# Recognition of a transposase domain by a nanobody

The target is a protein from Acaryochloris that contains an N-terminal transposase domain of the IS111A/IS1328/IS1533 family. The sequence used here may be only part of the protein.

Target sequence: MKRRQVIVPKEIALNSSLRQQSYEGKNLFIGIDGHKYTYSVAVVMEGGLVKKWQTLVDPVKLAHQLTAYFPKALLHSVYEAGFSGFILHRQLTNVGIANQVVNAASIETTV

Starting nanobody (VHH): QVQLQESGGGLVQAGGSLRLSCAASRSLDSIAKTNWYRQPPGMQRELVATIANGGGITYADSVKGRFTISRDRARNTVYLQMNSLKPEDTGVYYCNALVGLGSAFNLKLYWGQGTQVTVSS

Structure prediction before any mutation:
């Protein structure tokens, strides 16, 4: 796992600005993989992967980060029940993200 | 990887009903979320309905009360029951599967080939 905040290239900052304009009204699907101290986050849309990053566990910060990265997008998040409890669900819902908790069997396998 | 096959499309008069099927090549329990999209003629694809493996369901406002998403885990199939169809429901309907949750950035959408729905006035 890696921390994107240790490296914030200019292209990431520019892409954040472009993503604000590029994703309005689009349906984005967010997977949140919660660990004891970190979130691994991936965002996909109909055309493929949009963004991946890791961040420290902070439900409030993550919820606001998602809306800041993808303003006016229709955000749909999922995470597996476990380390990520109802606090994350509440914070995601508070900022208008449609969150669903899923079963562990949805984890990708190398089949 | 997941293969998805849609079926059940066709020509129907306004006010009629159709049931679409999306057969998956793997267990629905191994898929985080299955989605139905549609692409009206000359327009971009739009999300219609979603079902998560935990049972959570969402609908686009334009289809609430008319469309119902459901699943049959034994047949690895997700359905879209479309009632009270309108000409504006015309389009190619695609299912897709969101896979890879919890697998270190391997999140991906897999698409079916689509099935045509035409609603005549």
């Amino acid at each position: 796992m890696k921390r994107r905040q240790v490296i914030v290239p200019k292209e990431i900052a520019l892409n954040s600005s472009l993503r604000q304009q590029s994703y309005e009204g689009k349906n984005l699907f967010i997977g949140i993989d919660g660990h004891k101290y970190t979130y691994s986050v991936a965002v996909v849309m109909e055309g493929g992967l949009v963004k991946k990053w890791q961040t420290l566990v902070d439900p409030v910060k993550l919820a606001h980060q998602l809306t800041a990265y993808f303003p006016k997008a229709l955000l749909h998040s999922v995470y597996e029940a476990g380390f990520s409890g109802f606090i994350l669900h509440r914070q995601l819902t508070n900022v208008g993200i449609a969150n669903q908790v899923v079963n562990a069997a949805s984890i990708e396998t190398t089949v | 990887q997941v293969q998805l096959q849609e079926s059940g499309g066709g020509l129907v008069q306004a006010g009629g009903s159709l049931r679409l099927s999306c057969a998956a090549s793997r267990s629905l329990d191994s898929i985080a979320k299955t989605n139905w999209y549609r692409q009206p003629p000359g327009m971009q694809r739009e999300l219609v309905a979603t079902i998560a493996n935990g049972g959570g369901i969402t609908y686009a406002d334009s289809v609430k009360g008319r469309f119902t998403i459901s699943r049959d885990r034994a047949r690895n199939t997700v359905y879209l029951q479309m009632n009270s169809l309108k000409p504006e429901d015309t389009g190619v309907y695609y299912c897709n599967a969101l896979v890879g949750l919890g697998s270190a950035f391997n999140l991906k959408l897999y698409w079916g080939q689509g099935t045509q729905v035409t609603v005549s006035s």

The site is a set of target β-strands with adjoining loops. It includes the nonpolar F29, A42, V44 and V78, the side-chain-free G31, and polar residues such as D33, K52 and Q100. The nanobody meets it with all three binding loops, CDR1 to CDR3, and part of its framework. Both chains are numbered sequentially, without an antibody numbering scheme.

Nothing here has been measured, and both the structures and the effects on binding are computed predictions. Each mutant is compared with the template, the best design up to that point.

## CDR2 and CDR3 against the strands

The A52S variant is predicted to bind the target about as well as the template. In CDR2, alanine rests against target Q100, whereas serine only grazes Q100 and V102. The added hydroxyl finds no hydrogen-bond partner on the target, and alanine stays.

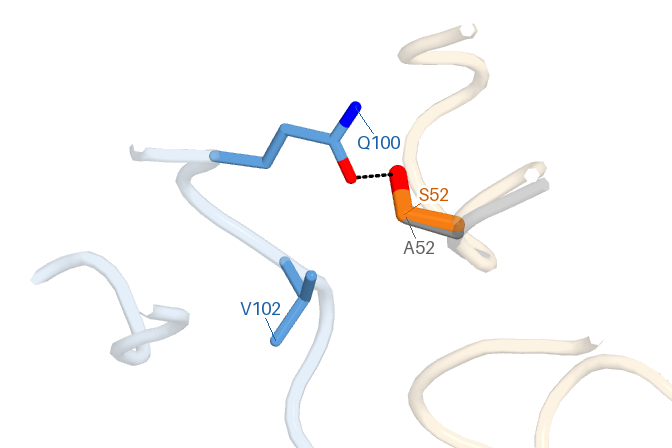
The A52S swap beside target Q100 and V102, with the old side chain in gray, the new one in orange and target residues in blue. In every panel, a dashed line is a polar contact in that particular model; the description keeps to bonds found in a majority of the models.

With L107Y, the binder is expected to hold the target much as before. This CDR3 leucine lies against target A42 and V44, while tyrosine reaches G31 and V78 instead. Binder G102 gains a backbone hydrogen bond to target E80, and binder A104 meets target G31 and I32, but binder L101 leaves target V78 and Y79. The gains and losses appear to cancel, and the swap is not kept.

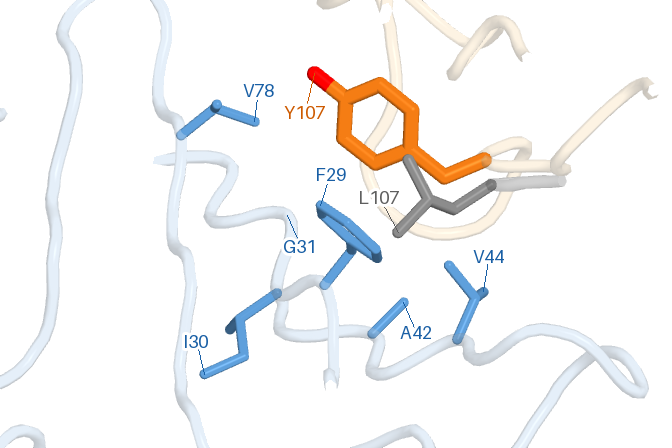
The L107Y swap with target F29, I30, G31, A42, V44 and V78.

When binding is modelled for L107T, the swap hurts it. The shorter, β-branched threonine keeps target V44 but loses A42. Although binder A104 gains contact with target G31, I32 and D33, the hydrogen bonds from binder K33, N53 and G56 to target Q100 and N103 disappear. Leucine and tyrosine may supply a nonpolar reach that threonine lacks.

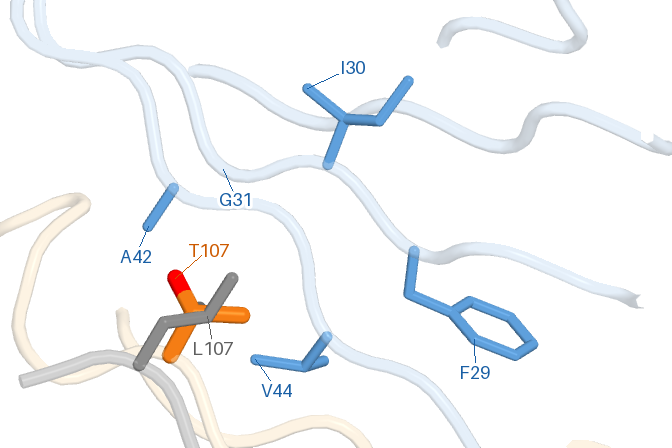
The L107T swap with target F29, I30, G31, A42 and V44.

According to the structural model, L101Y leaves binding essentially unaffected. This CDR3 leucine touches target G31, V78, Y79 and V102. Tyrosine retains these, adds I32, D33 and E80, and hydrogen-bonds to the backbone of I32 and E80. The wider footprint brings no clear advantage, perhaps because burying a hydroxyl costs about as much as its new bonds return. Leucine stays.

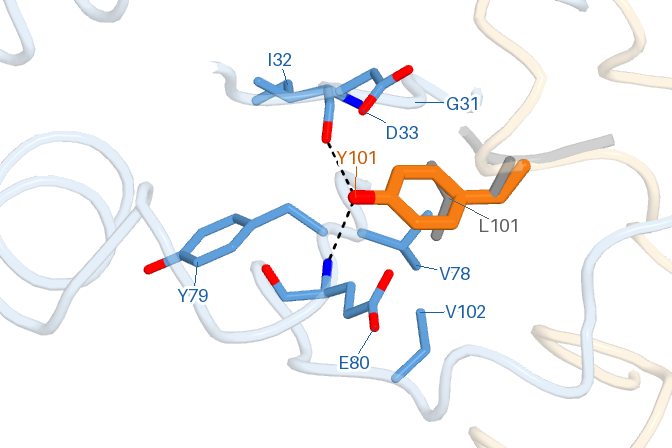
The L101Y swap with target G31, I32, D33, V78, Y79, E80 and V102.

The G56Y variant is predicted to bind the target less well. In the template, the backbone of this CDR2 glycine hydrogen-bonds to target Q100. Tyrosine leans on Q100 without that bond, and the bonds from binder K33 to target Q100 and from binder N53 to target N103 also go. A bulky ring probably prevents the close approach that glycine allows.

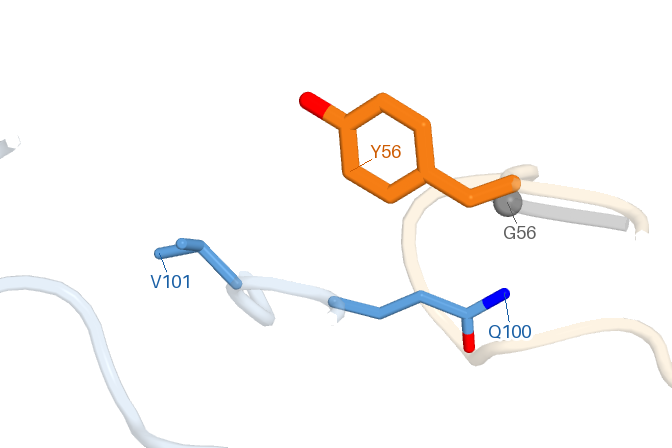
The G56Y swap with target Q100 and V101.

## CDR1 and its partners

With D29G, the binder is expected to bind less tightly. Binder D29 forms a backbone-to-backbone hydrogen bond with target S106, but glycine makes no lasting contact. The nanobody shifts and loses its hydrogen bonds to target Q100 and N103. Since glycine has the same backbone groups, the likely cause is added flexibility in the loop.

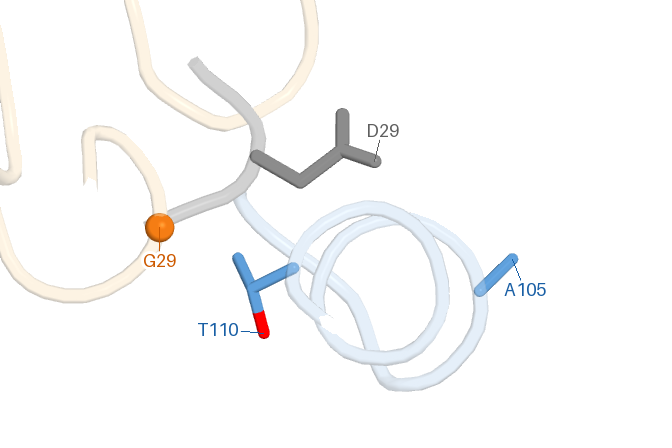
The D29G swap with target A105 and T110.

Binding is next computed for K33R, which helps it greatly. Lysine lies against target F29 and hydrogen-bonds to Q100; arginine keeps F29 and exchanges that bond for contact with H76. Binder T58 also reaches target H76, binder Y37 meets target E46, and the backbone of binder S103 bonds to target D33, although the bond from binder N53 to target N103 is lost. Arginine may cover this aromatic patch better than the slender lysine does. The mutant becomes the template.

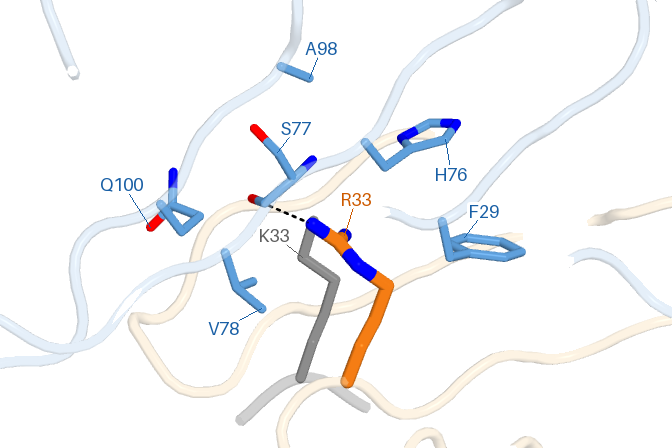
The K33R swap with target F29, H76, S77, V78, A98 and Q100.

In the structural model, N35Y sharply decreases binding. The asparagine sits against target F29, but with tyrosine the nanobody cannot be placed reliably, so there are no new contacts to interpret. One plausible reading is that the space beside F29 is too small for another ring.

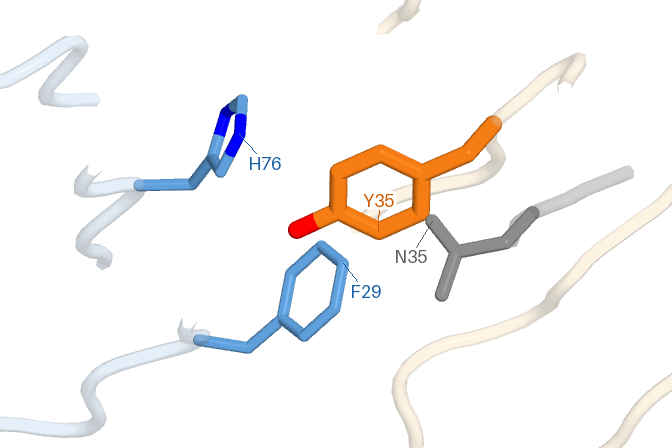
The N35Y swap with target F29 and H76.

## CDR3 from target G31 to K52

The L107I variant is predicted to bind far worse. In the current template, leucine fits against target I30, G31, A42 and V44, all of which isoleucine merely skims. Binder L98 also loses target F29, and binder L109 loses target M45. The two side chains are isomers, so shape is the likely cause: like threonine, isoleucine branches next to the backbone, which may keep it from settling onto the strands.

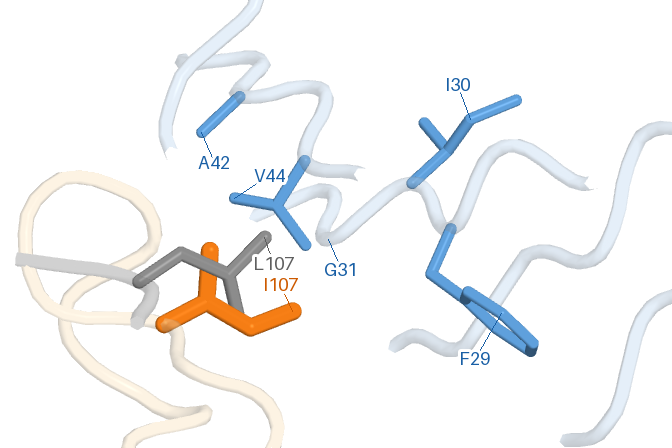
The L107I swap with target F29, I30, G31, A42 and V44.

With F105I, predicted binding stays about where it was. The phenylalanine spreads over target S40, V41, K52 and W53, while isoleucine only brushes K52. Binder L101 trades target V102 for G31 and Y79, and binder R33 and L98 lose target H76 and F29, respectively. The contacts do not explain why these losses cost so little. The template keeps phenylalanine.

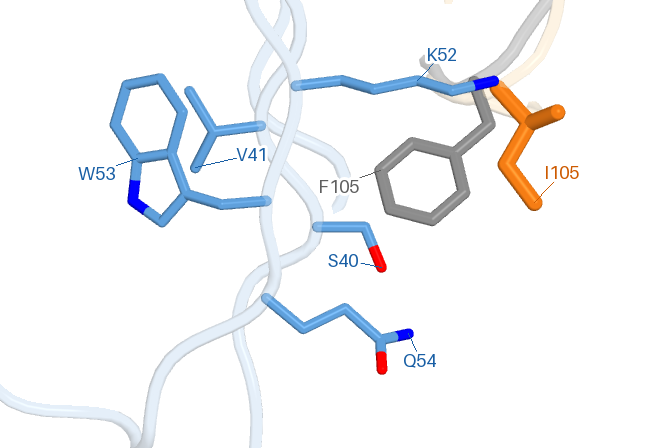
The F105I swap with target S40, V41, K52, W53 and Q54.

When binding is modelled for A104L, the swap helps it. Alanine touches target D33 and bonds to it through the backbone, whereas leucine lies against target G31, V78, Y79 and I107. Binder S103 gives up its own bond to target D33, while backbone hydrogen bonds form between binder D29 and target S106 and between binder G100 and target E108. A glycine in a strand leaves room above it, and leucine plausibly fills that room at target G31. The swap joins K33R in the template.

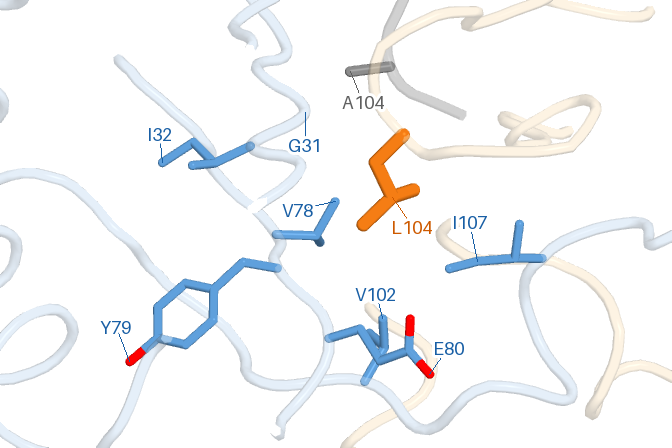
The A104L swap with target G31, I32, V78, Y79, E80, V102 and I107.

## The surface around target F29 and Q100

According to the structural model, R33L increases binding. Arginine in this template lies against target F29 but no longer H76; leucine contacts F29, V78 and Q100. Binder N53 regains its hydrogen bond to the backbone of target N103, and framework Q44 bonds to target K26, while binder Y37, L47 and T58 lose contacts. Taken together, lysine, arginine and leucine suggest that fit against a largely nonpolar patch matters more here than positive charge. Leucine is carried forward alongside A104L.

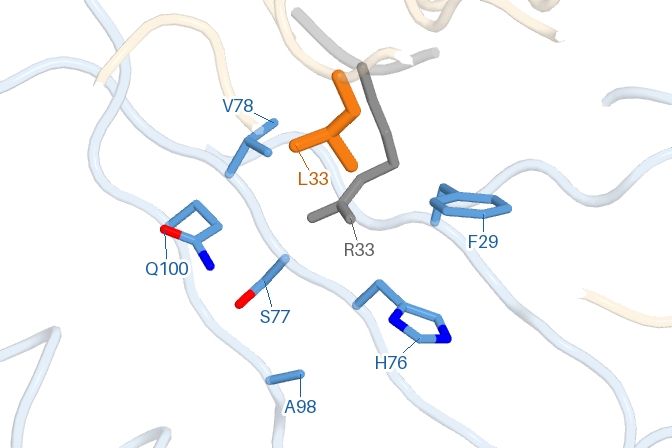
The R33L swap with target F29, H76, S77, V78, A98 and Q100.

The N35L variant is predicted to bind about equally well. Leucine touches target F29 just as asparagine does, though the bond from binder Q44 to target K26 is lost. Set beside the tyrosine result, this suggests that the position is more sensitive to size than to polarity. Asparagine stays.

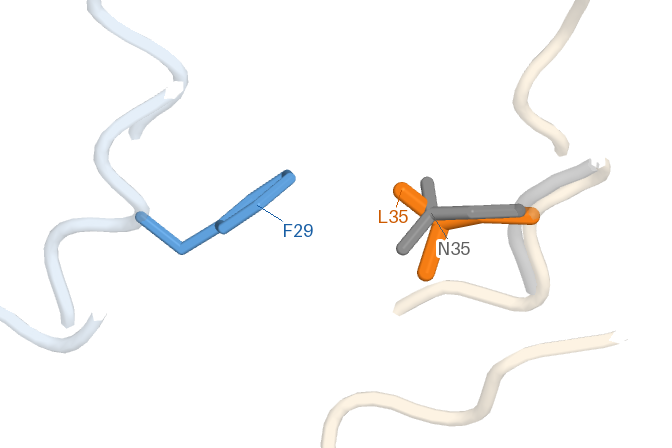
The N35L swap with target F29.

With T58E, the binder is expected to bind much as before. Threonine and glutamate both make only glancing contact with target Q100. This CDR2 position now seems peripheral enough to accept a charge without profiting from it, and the template is unchanged.

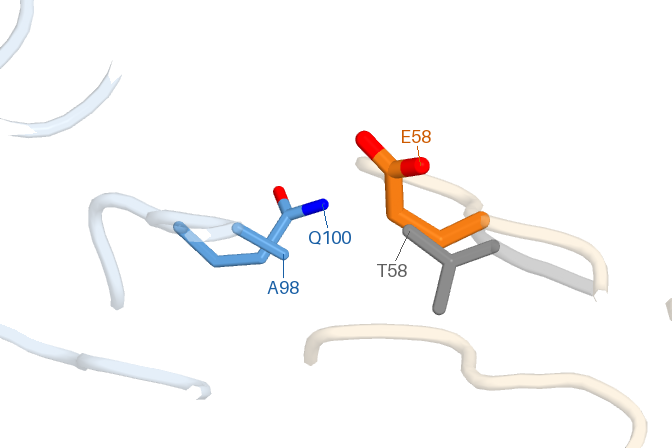
The T58E swap with target A98 and Q100.

## The strand face at target G31 and its flank at Q100

Binding is computed for L107N, which hurts it severely. Asparagine stays against target A42 and V44 and even hydrogen-bonds to the A42 backbone, but it loses leucine's contacts with target I30 and G31. The nanobody moves, and binder L104 comes away from target G31, V78 and Y79. A polar amide seems a poor substitute on this nonpolar surface, where the two leucines may support each other.

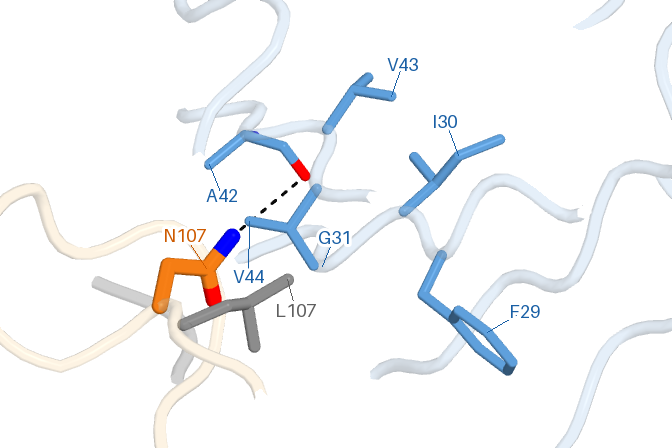
The L107N swap with target F29, I30, G31, A42, V43 and V44.

The model indicates that L104I decreases binding. Isoleucine keeps target G31 but faces D33 and S40 in place of V78 and Y79, which binder L101 takes over. Further along the loop, binder F105 loses target V41, binder N106 loses its hydrogen bond to target K52, and binder L107 loses target I30. Like alanine, isoleucine misses the patch that leucine reaches, so both length and branching probably matter.

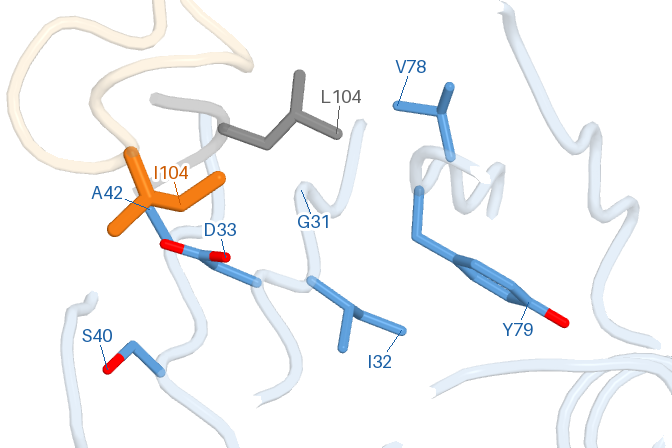
The L104I swap with target G31, I32, D33, S40, A42, V78 and Y79.

The G56N variant is predicted to bind worse. In this template, glycine only brushes target Q100, and asparagine does the same, so the local contacts offer no explanation. Farther away, framework Q44 and L47 lose target K26 and N27. Since tyrosine is also unfavorable here, the loop may need a backbone shape that glycine adopts most easily.

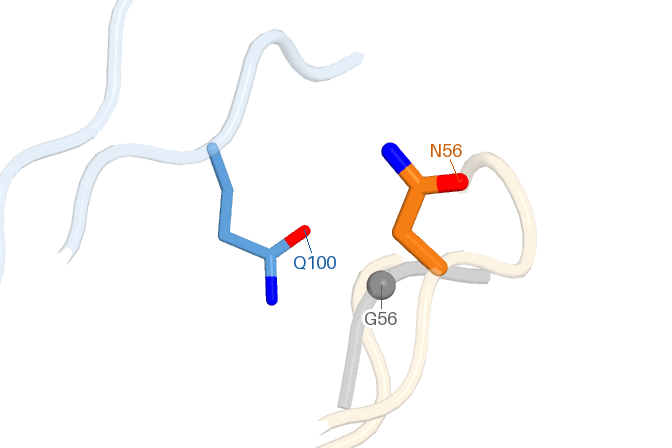
The G56N swap with target Q100.

## The interface as a whole

The best design is K33L/A104L relative to the starting nanobody. It is predicted to bind far better than the start, and its interface is modelled with confidence.

Final sequence: QVQLQESGGGLVQAGGSLRLSCAASRSLDSIALTNWYRQPPGMQRELVATIANGGGITYADSVKGRFTISRDRARNTVYLQMNSLKPEDTGVYYCNALVGLGSLFNLKLYWGQGTQVTVSS

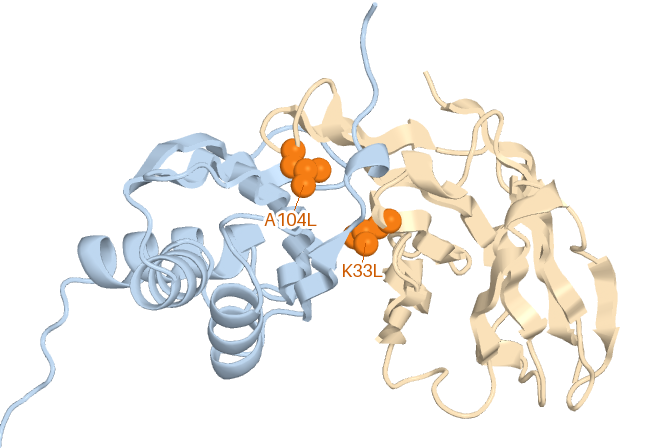
The final complex, with the target in pale blue, the binder in pale orange and the side chains changed by K33L/A104L as orange spheres.

The predictions favor a binder that covers the nonpolar face of the target's strands with well-fitted hydrophobic side chains. Leucines carry the center of this interface: binder L33 on target F29, V78 and Q100, binder L104 on target G31, V78 and Y79, and binder L107 on target I30, G31, A42 and V44. Position 107 also accepts tyrosine, at least in the starting design. Around this center, hydrogen bonds tie binder D29, N53, G100 and G102 to the target backbone at S106, N103 and E108.

The predictions also favor keeping the binder's aspartate at 29, glycine at 56 and a modestly sized side chain at 35. The swaps tried at binder positions 52, 58, 101 and 105 make little difference, even where contacts change considerably. The choices to avoid are β-branched residues at 104 and 107, a small polar residue at 107, a large ring at 35 and glycine at 29. On this target, modelled binding appears to depend more on the shape and placement of a side chain than on how many residues it touches.